The target is a MerR family transcriptional regulator from Actinomycetota, possibly a single domain of it. The site combines a loop with neighbouring helices, placing acidic side chains and exposed backbone beside a hydrophobic patch. The binder is a 124-residue nanobody, numbered sequentially along its chain rather than by an antibody scheme.

Target: MNADRHTGPAGRDLAAEQAVELTVVARQAGVKIVHVRRYLEFGLFEPHPAAVAETPRFDPSSAARVARAERLRRDLGLNYAGAVLACELLDRISELKARL

Starting nanobody: QVQLQESGGGLVQAGESLRLSCAASGGTFSILVMGWFRQAPGKEREFVASIRLITGRTYAMDFVKGRFTISRDNSKNTLYLQMNSLKPEDTAVYYCAASRSFMRSTNPKDYDYWGQGTQVTVSS

All structures and binding effects here are model predictions, so experiments might show something different. The starting design, which is the current lead at the outset, meets the target through CDR2 (R52, T55, R57, Y59) and CDR3 (F102, M103, R104).

If we introduce R57V and Y59D in CDR2, we see looser predicted binding. In the current lead, R57 forms salt bridges with target E46 and E88 and hydrogen-bonds to the target's G43 backbone, while Y59 rests on E46. The mutant cannot be placed reliably. Removing a positive charge and adding a negative one probably suits this acidic surface poorly, though the two effects cannot be separated.

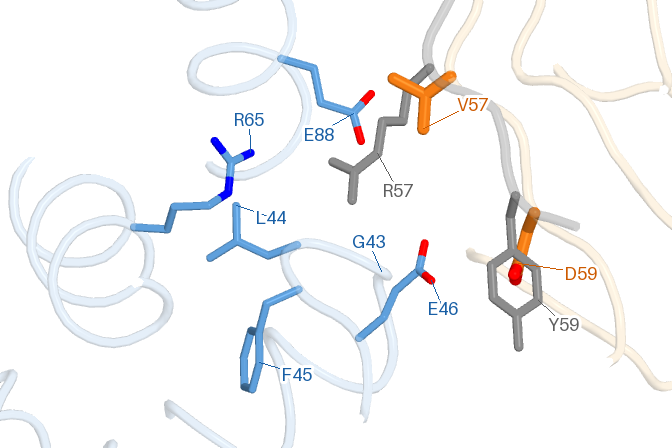
R57V and Y59D near target G43, E46, R65 and E88, with old side chains gray, new ones orange and target residues blue. Dashes in these pictures mark polar contacts in a single prediction; the text counts only contacts that most of the models share.

Computed T55F against the current lead; the outcome is negative for binding. T55, in CDR2, hydrogen-bonds to target E88 and lies against E88 and L89. With phenylalanine, no dependable pose emerges. The ring has no hydroxyl to offer and may be too large for the space.

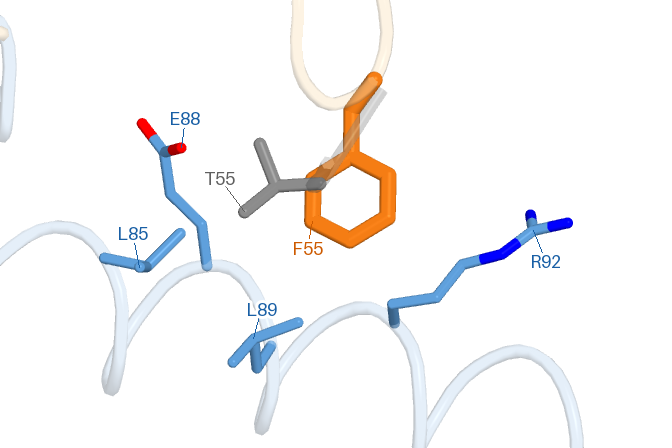
T55F beside target L85, E88, L89 and R92.

Assessed R57F with M103H; the mutant is predicted to perform like the current lead, which stays. F57 gives up arginine's salt bridges and hydrogen bond but lies against target E88 and D91. In CDR3, M103 covers target E41 and F42, whereas H103 only grazes F42. Binder Y59 also leaves E46. The new packing may offset these losses, but neither mutation is tested alone.

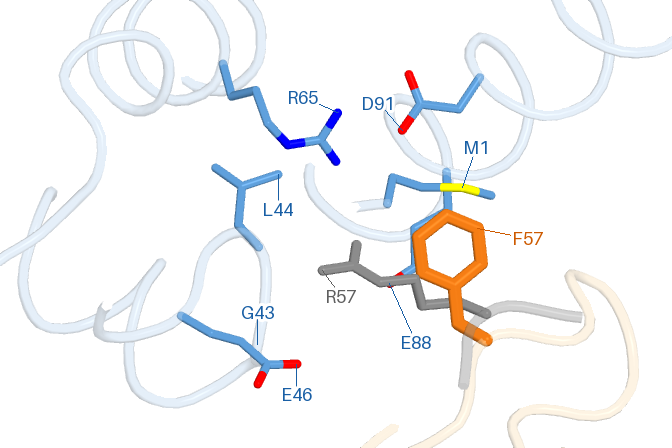
R57F among target G43, E46, R65, E88 and D91.

R104Y predicted binding outlook: likely neutral, so the current lead stays. This CDR3 arginine hydrogen-bonds to the target's L40 backbone, pairs with E46 and touches G43. Tyrosine keeps only the G43 contact, while binder Y59 and D62 pick up target G43 and P49. The charge at 104 appears dispensable here.

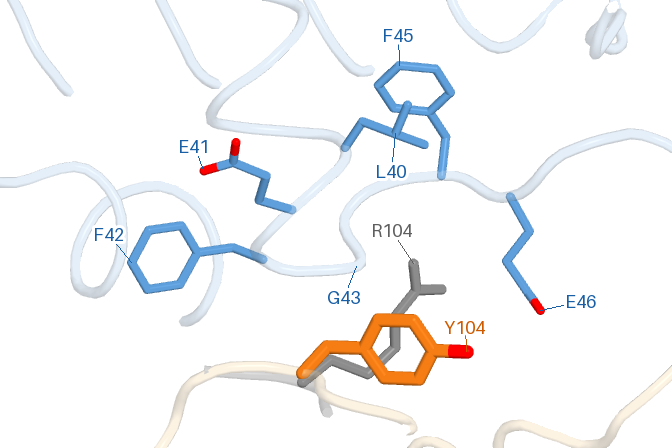
R104Y near target L40, G43 and E46.

If we introduce R52K and M103K, we see much tighter predicted binding, and this mutant becomes the current lead. R52, in CDR2, binds the target's F42 backbone and E88. In a shifted pose, K52 binds the G43 backbone and pairs with both E46 and E88, despite the like charge of target R65 nearby. K103 keeps methionine's contact with F42 but not E41. Binder I54 gains target L89 and R92, and R57 trades its G43 hydrogen bond for a salt bridge with D91. One amine serving two carboxylates is a plausible explanation, although this pair alone cannot assign credit.

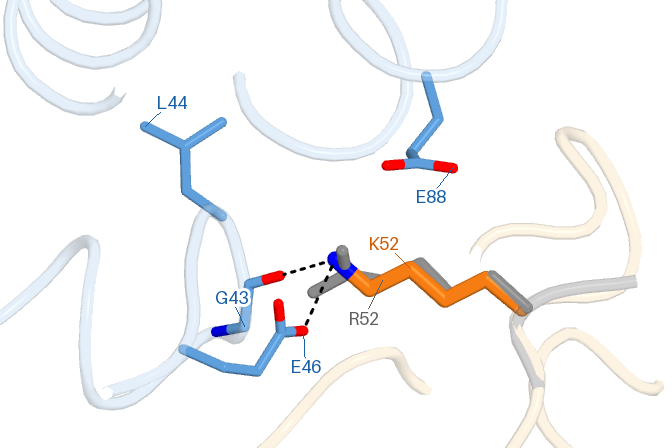
R52K with target G43, L44, E46 and E88, the old binder overlaid on the new pose.

Computed T55S against the current lead; the outcome is flat for binding, and threonine stays. Both residues touch and hydrogen-bond to target E88, and serine adds a bond from its backbone. Binder R57 gains contact with target R65, but K52 and R57 lose their salt bridges to E88, and I54 leaves target R92. Gains and losses seem to cancel.

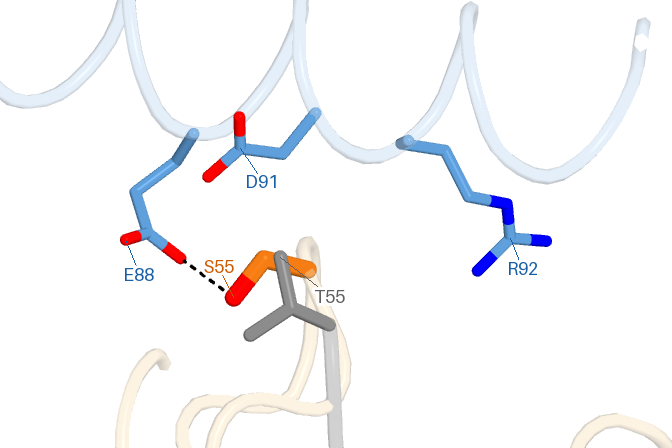
T55S beside target E88, D91 and R92.

Assessed K52R; the mutant is predicted to underperform the current lead by a wide margin. The pose shifts, and arginine returns to the target's F42 backbone and E88, abandoning lysine's links to G43 and E46. Binder I54 loses target L89 and R92, and Y59 loses a hydrogen bond to the P47 backbone. Because K103 remains, this reversal isolates the value of K52. Charge alone is evidently insufficient, and the compact amine probably fits where the broad guanidinium cannot.

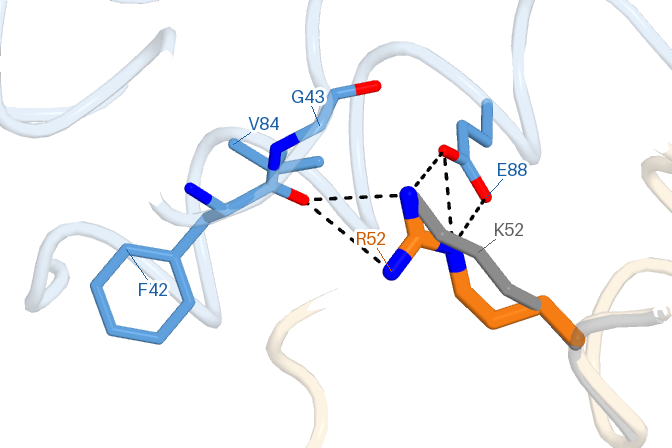
K52R with target F42, G43, V84 and E88, the old binder overlaid on the new pose.

Y59N predicted binding outlook: likely strongly negative. Y59 lies along target E46, P47 and P49 and hydrogen-bonds to the P47 backbone. Asparagine makes only a hydrogen bond to E46, as binder S105 now also does. These bonds apparently cannot replace a broad ring against a proline-rich loop.

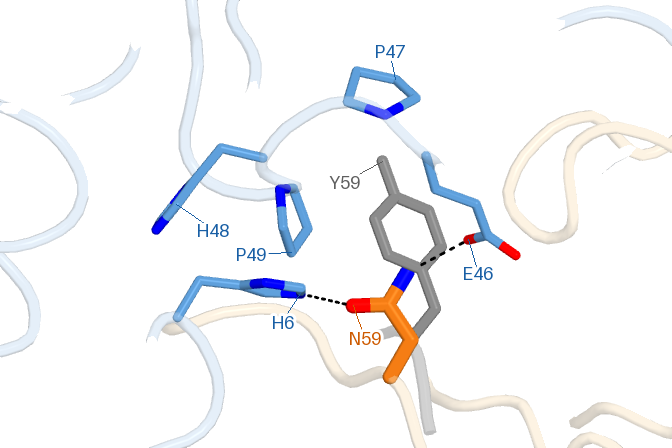
Y59N along target E46, P47, H48 and P49.

If we introduce R104M, we see tighter predicted binding, and the mutant becomes the current lead. In this pose R104 has no salt bridge, only a backbone-to-backbone hydrogen bond with target E41. Methionine instead settles against target E46. A flexible, uncharged chain may cover that glutamate usefully while leaving its carboxylate available to binder K52.

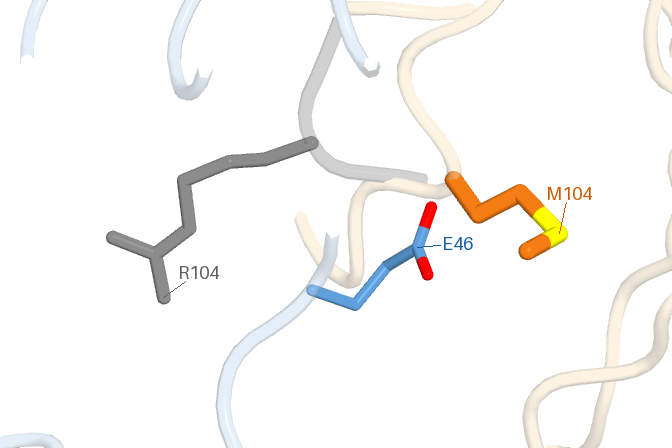
R104M beside target E46, the old binder overlaid on the new pose.

Computed M104F against the current lead; the outcome is strongly negative for binding. Phenylalanine loses methionine's contact with target E46 and finds no stable replacement. Binder K52 also loses its E46 salt bridge, and I54 leaves target R92. Tyrosine was tolerated here in the starting pose, but a rigid ring seems unable to do methionine's job in this one.

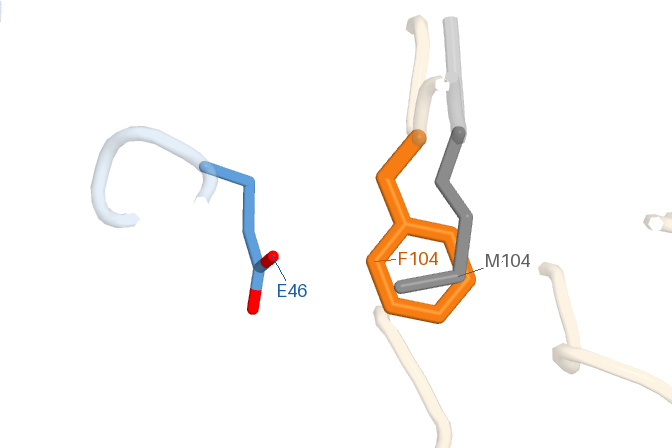
M104F near target E46.

Assessed K103V; the mutant is predicted to fall far short of the current lead. K103 only brushes target E41, F42 and G43, whereas valine sits against F42. The pose shifts, and although binder T55 and R57 gain hydrogen bonds, K52 loses target E46 and I54 loses L89. Lysine may matter more for the overall placement than for its own contacts.

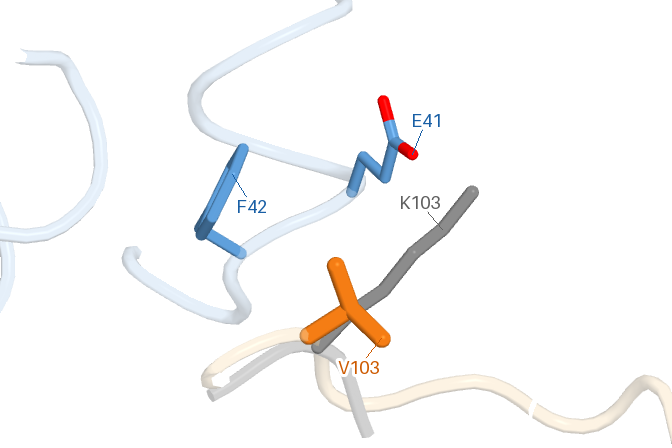
K103V with target E41 and F42, the old binder overlaid on the new pose.

K103Y predicted binding outlook: likely negative. Tyrosine replaces lysine's light touch on target E41, F42 and G43 with firmer contact on G43. The contacts do not explain the decline. Like valine, tyrosine removes a positive charge near E41, which may contribute.

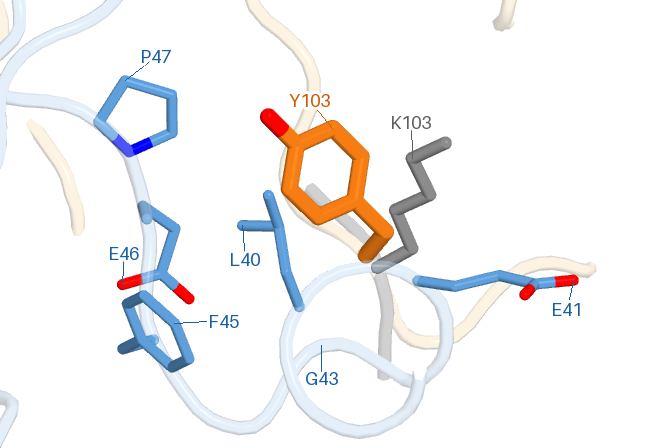
K103Y near target L40, E41, G43 and E46.

If we introduce F102Y, we see looser predicted binding. F102, in CDR3, nestles against target G43, V84, L85 and E88. Tyrosine adds a hydrogen bond to E88 but loses G43 and L85. Binder I54 leaves target L89, and R57 swaps D91 for E46. The hydroxyl probably draws the ring away from its hydrophobic seat.

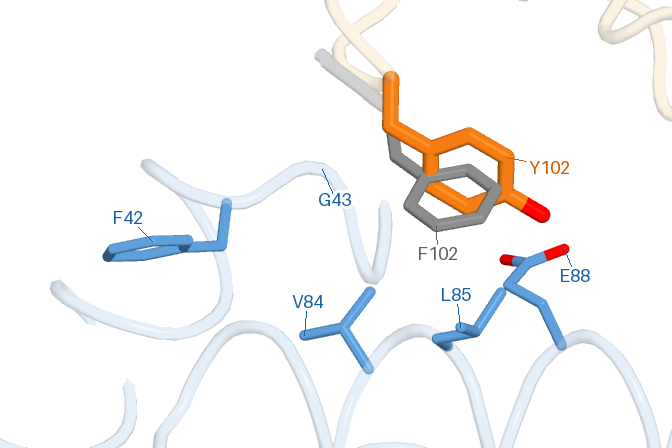
F102Y among target G43, V84, L85 and E88.

Computed I54P against the current lead; the outcome is strongly negative for binding. I54, in CDR2, leans on target L89 and R92, while proline scarcely reaches L85 and L89. The pose shifts, and binder K52 moves to the target's F42 backbone, losing G43 and E46. Proline's short reach and constrained backbone could both be responsible.

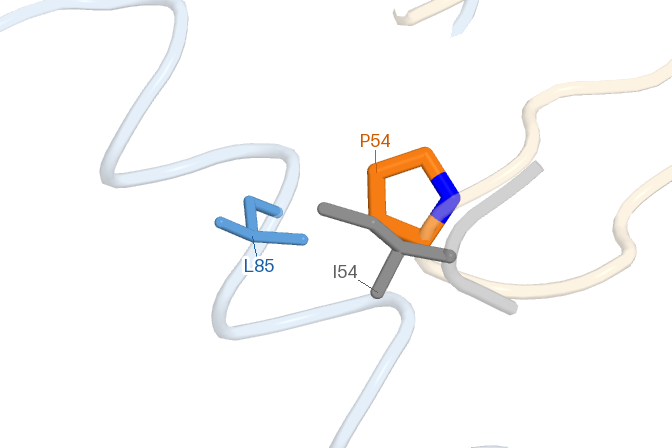
I54P near target L85, the old binder overlaid on the new pose.

Assessed T55S again, now with M104 present; the mutant is predicted to outperform the current lead and replaces it. Here T55 merely touches target E88, whereas serine adds hydrogen bonds from both its side chain and its backbone. Binder I54 trades target R92 for E88, and R57 gives up D91 for E46 and R65. This time threonine has no hydrogen bond to begin with and K52 keeps E88, which may explain why the same mutation now helps.

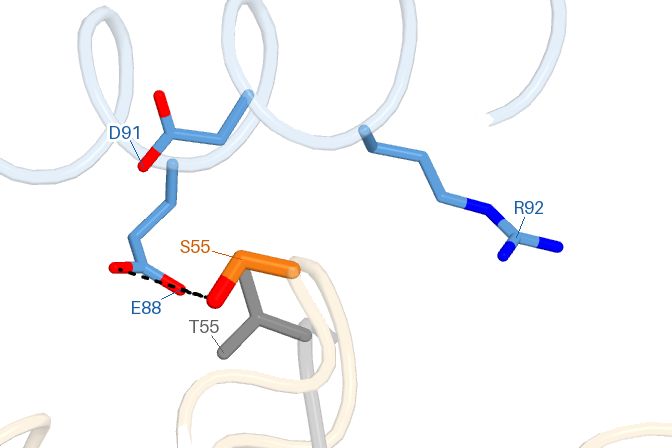
T55S next to target E88, D91 and R92.

F102W predicted binding outlook: likely negative. Tryptophan touches the same target residues as phenylalanine: G43, V84, L85 and E88. The contacts leave the result unexplained, though together with F102Y it suggests little tolerance for a larger or more polar ring.

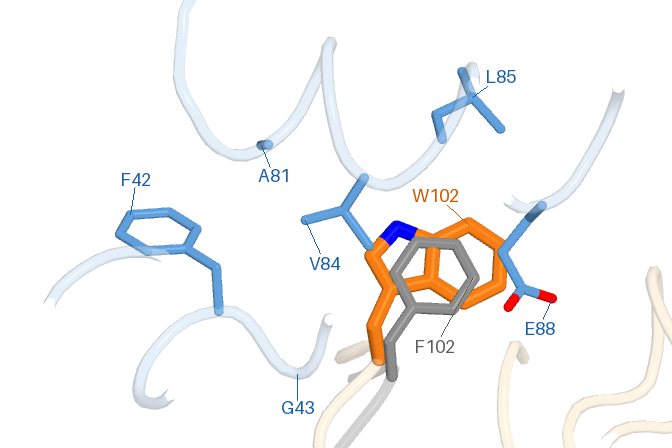
F102W among target G43, V84, L85 and E88.

If we introduce K52N, we see looser predicted binding. Asparagine reduces lysine's salt bridges with target E46 and E88, and its bond to the G43 backbone, to a hydrogen bond with E88. Binder R57 picks up target E88 and the L44 backbone, but S55 loses its backbone bond to E88. Position 52 appears to need lysine's reach and charge as well as its small tip.

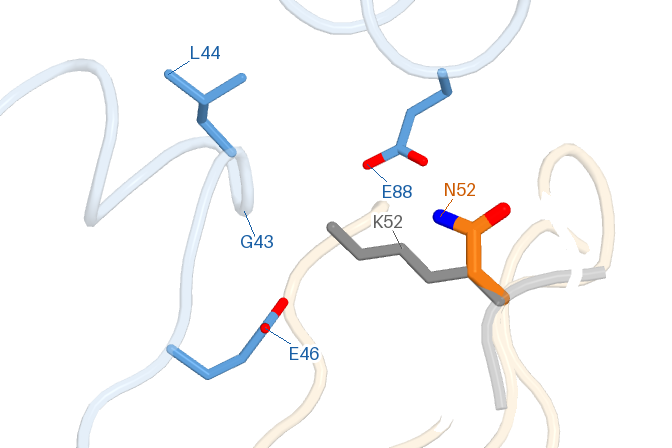
K52N with target G43, L44, E46 and E88.

The best design overall carries R52K, T55S, M103K and R104M. It has a confidently modelled interface and is predicted to bind far better than the start.

Final nanobody: QVQLQESGGGLVQAGESLRLSCAASGGTFSILVMGWFRQAPGKEREFVASIKLISGRTYAMDFVKGRFTISRDNSKNTLYLQMNSLKPEDTAVYYCAASRSFKMSTNPKDYDYWGQGTQVTVSS

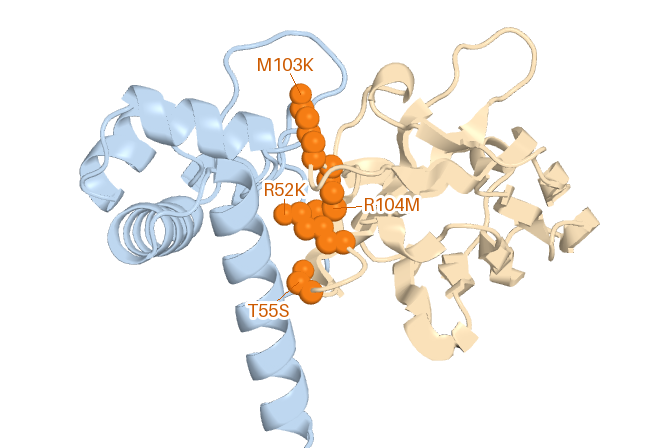
The final complex, with the target pale blue, the binder pale orange and side chains that differ from the start as orange spheres.

The predictions favor a binder organized around target E46 and E88. Lysine at binder position 52 joins both and bonds to the G43 backbone. Serine at 55 hydrogen-bonds to E88, while arginine at 57 and a flexible methionine at 104 engage E46, though the need for R57 is not tested alone. Around this polar core, the models prefer isoleucine at 54 against target L89, tyrosine at 59 along the P47–P49 loop, and phenylalanine at 102 on V84 and L85. Lysine is favored at 103 despite its sparse contacts.

The predictions argue against arginine or asparagine at 52, proline at 54, a bulky ring at 55, asparagine at 59, enlarged rings at 102, valine or tyrosine at 103, and phenylalanine at 104. Above all, they favor preserving the salt bridge from binder K52 to target E46: every mutant that loses it is predicted to bind less well, even when new hydrogen bonds form elsewhere.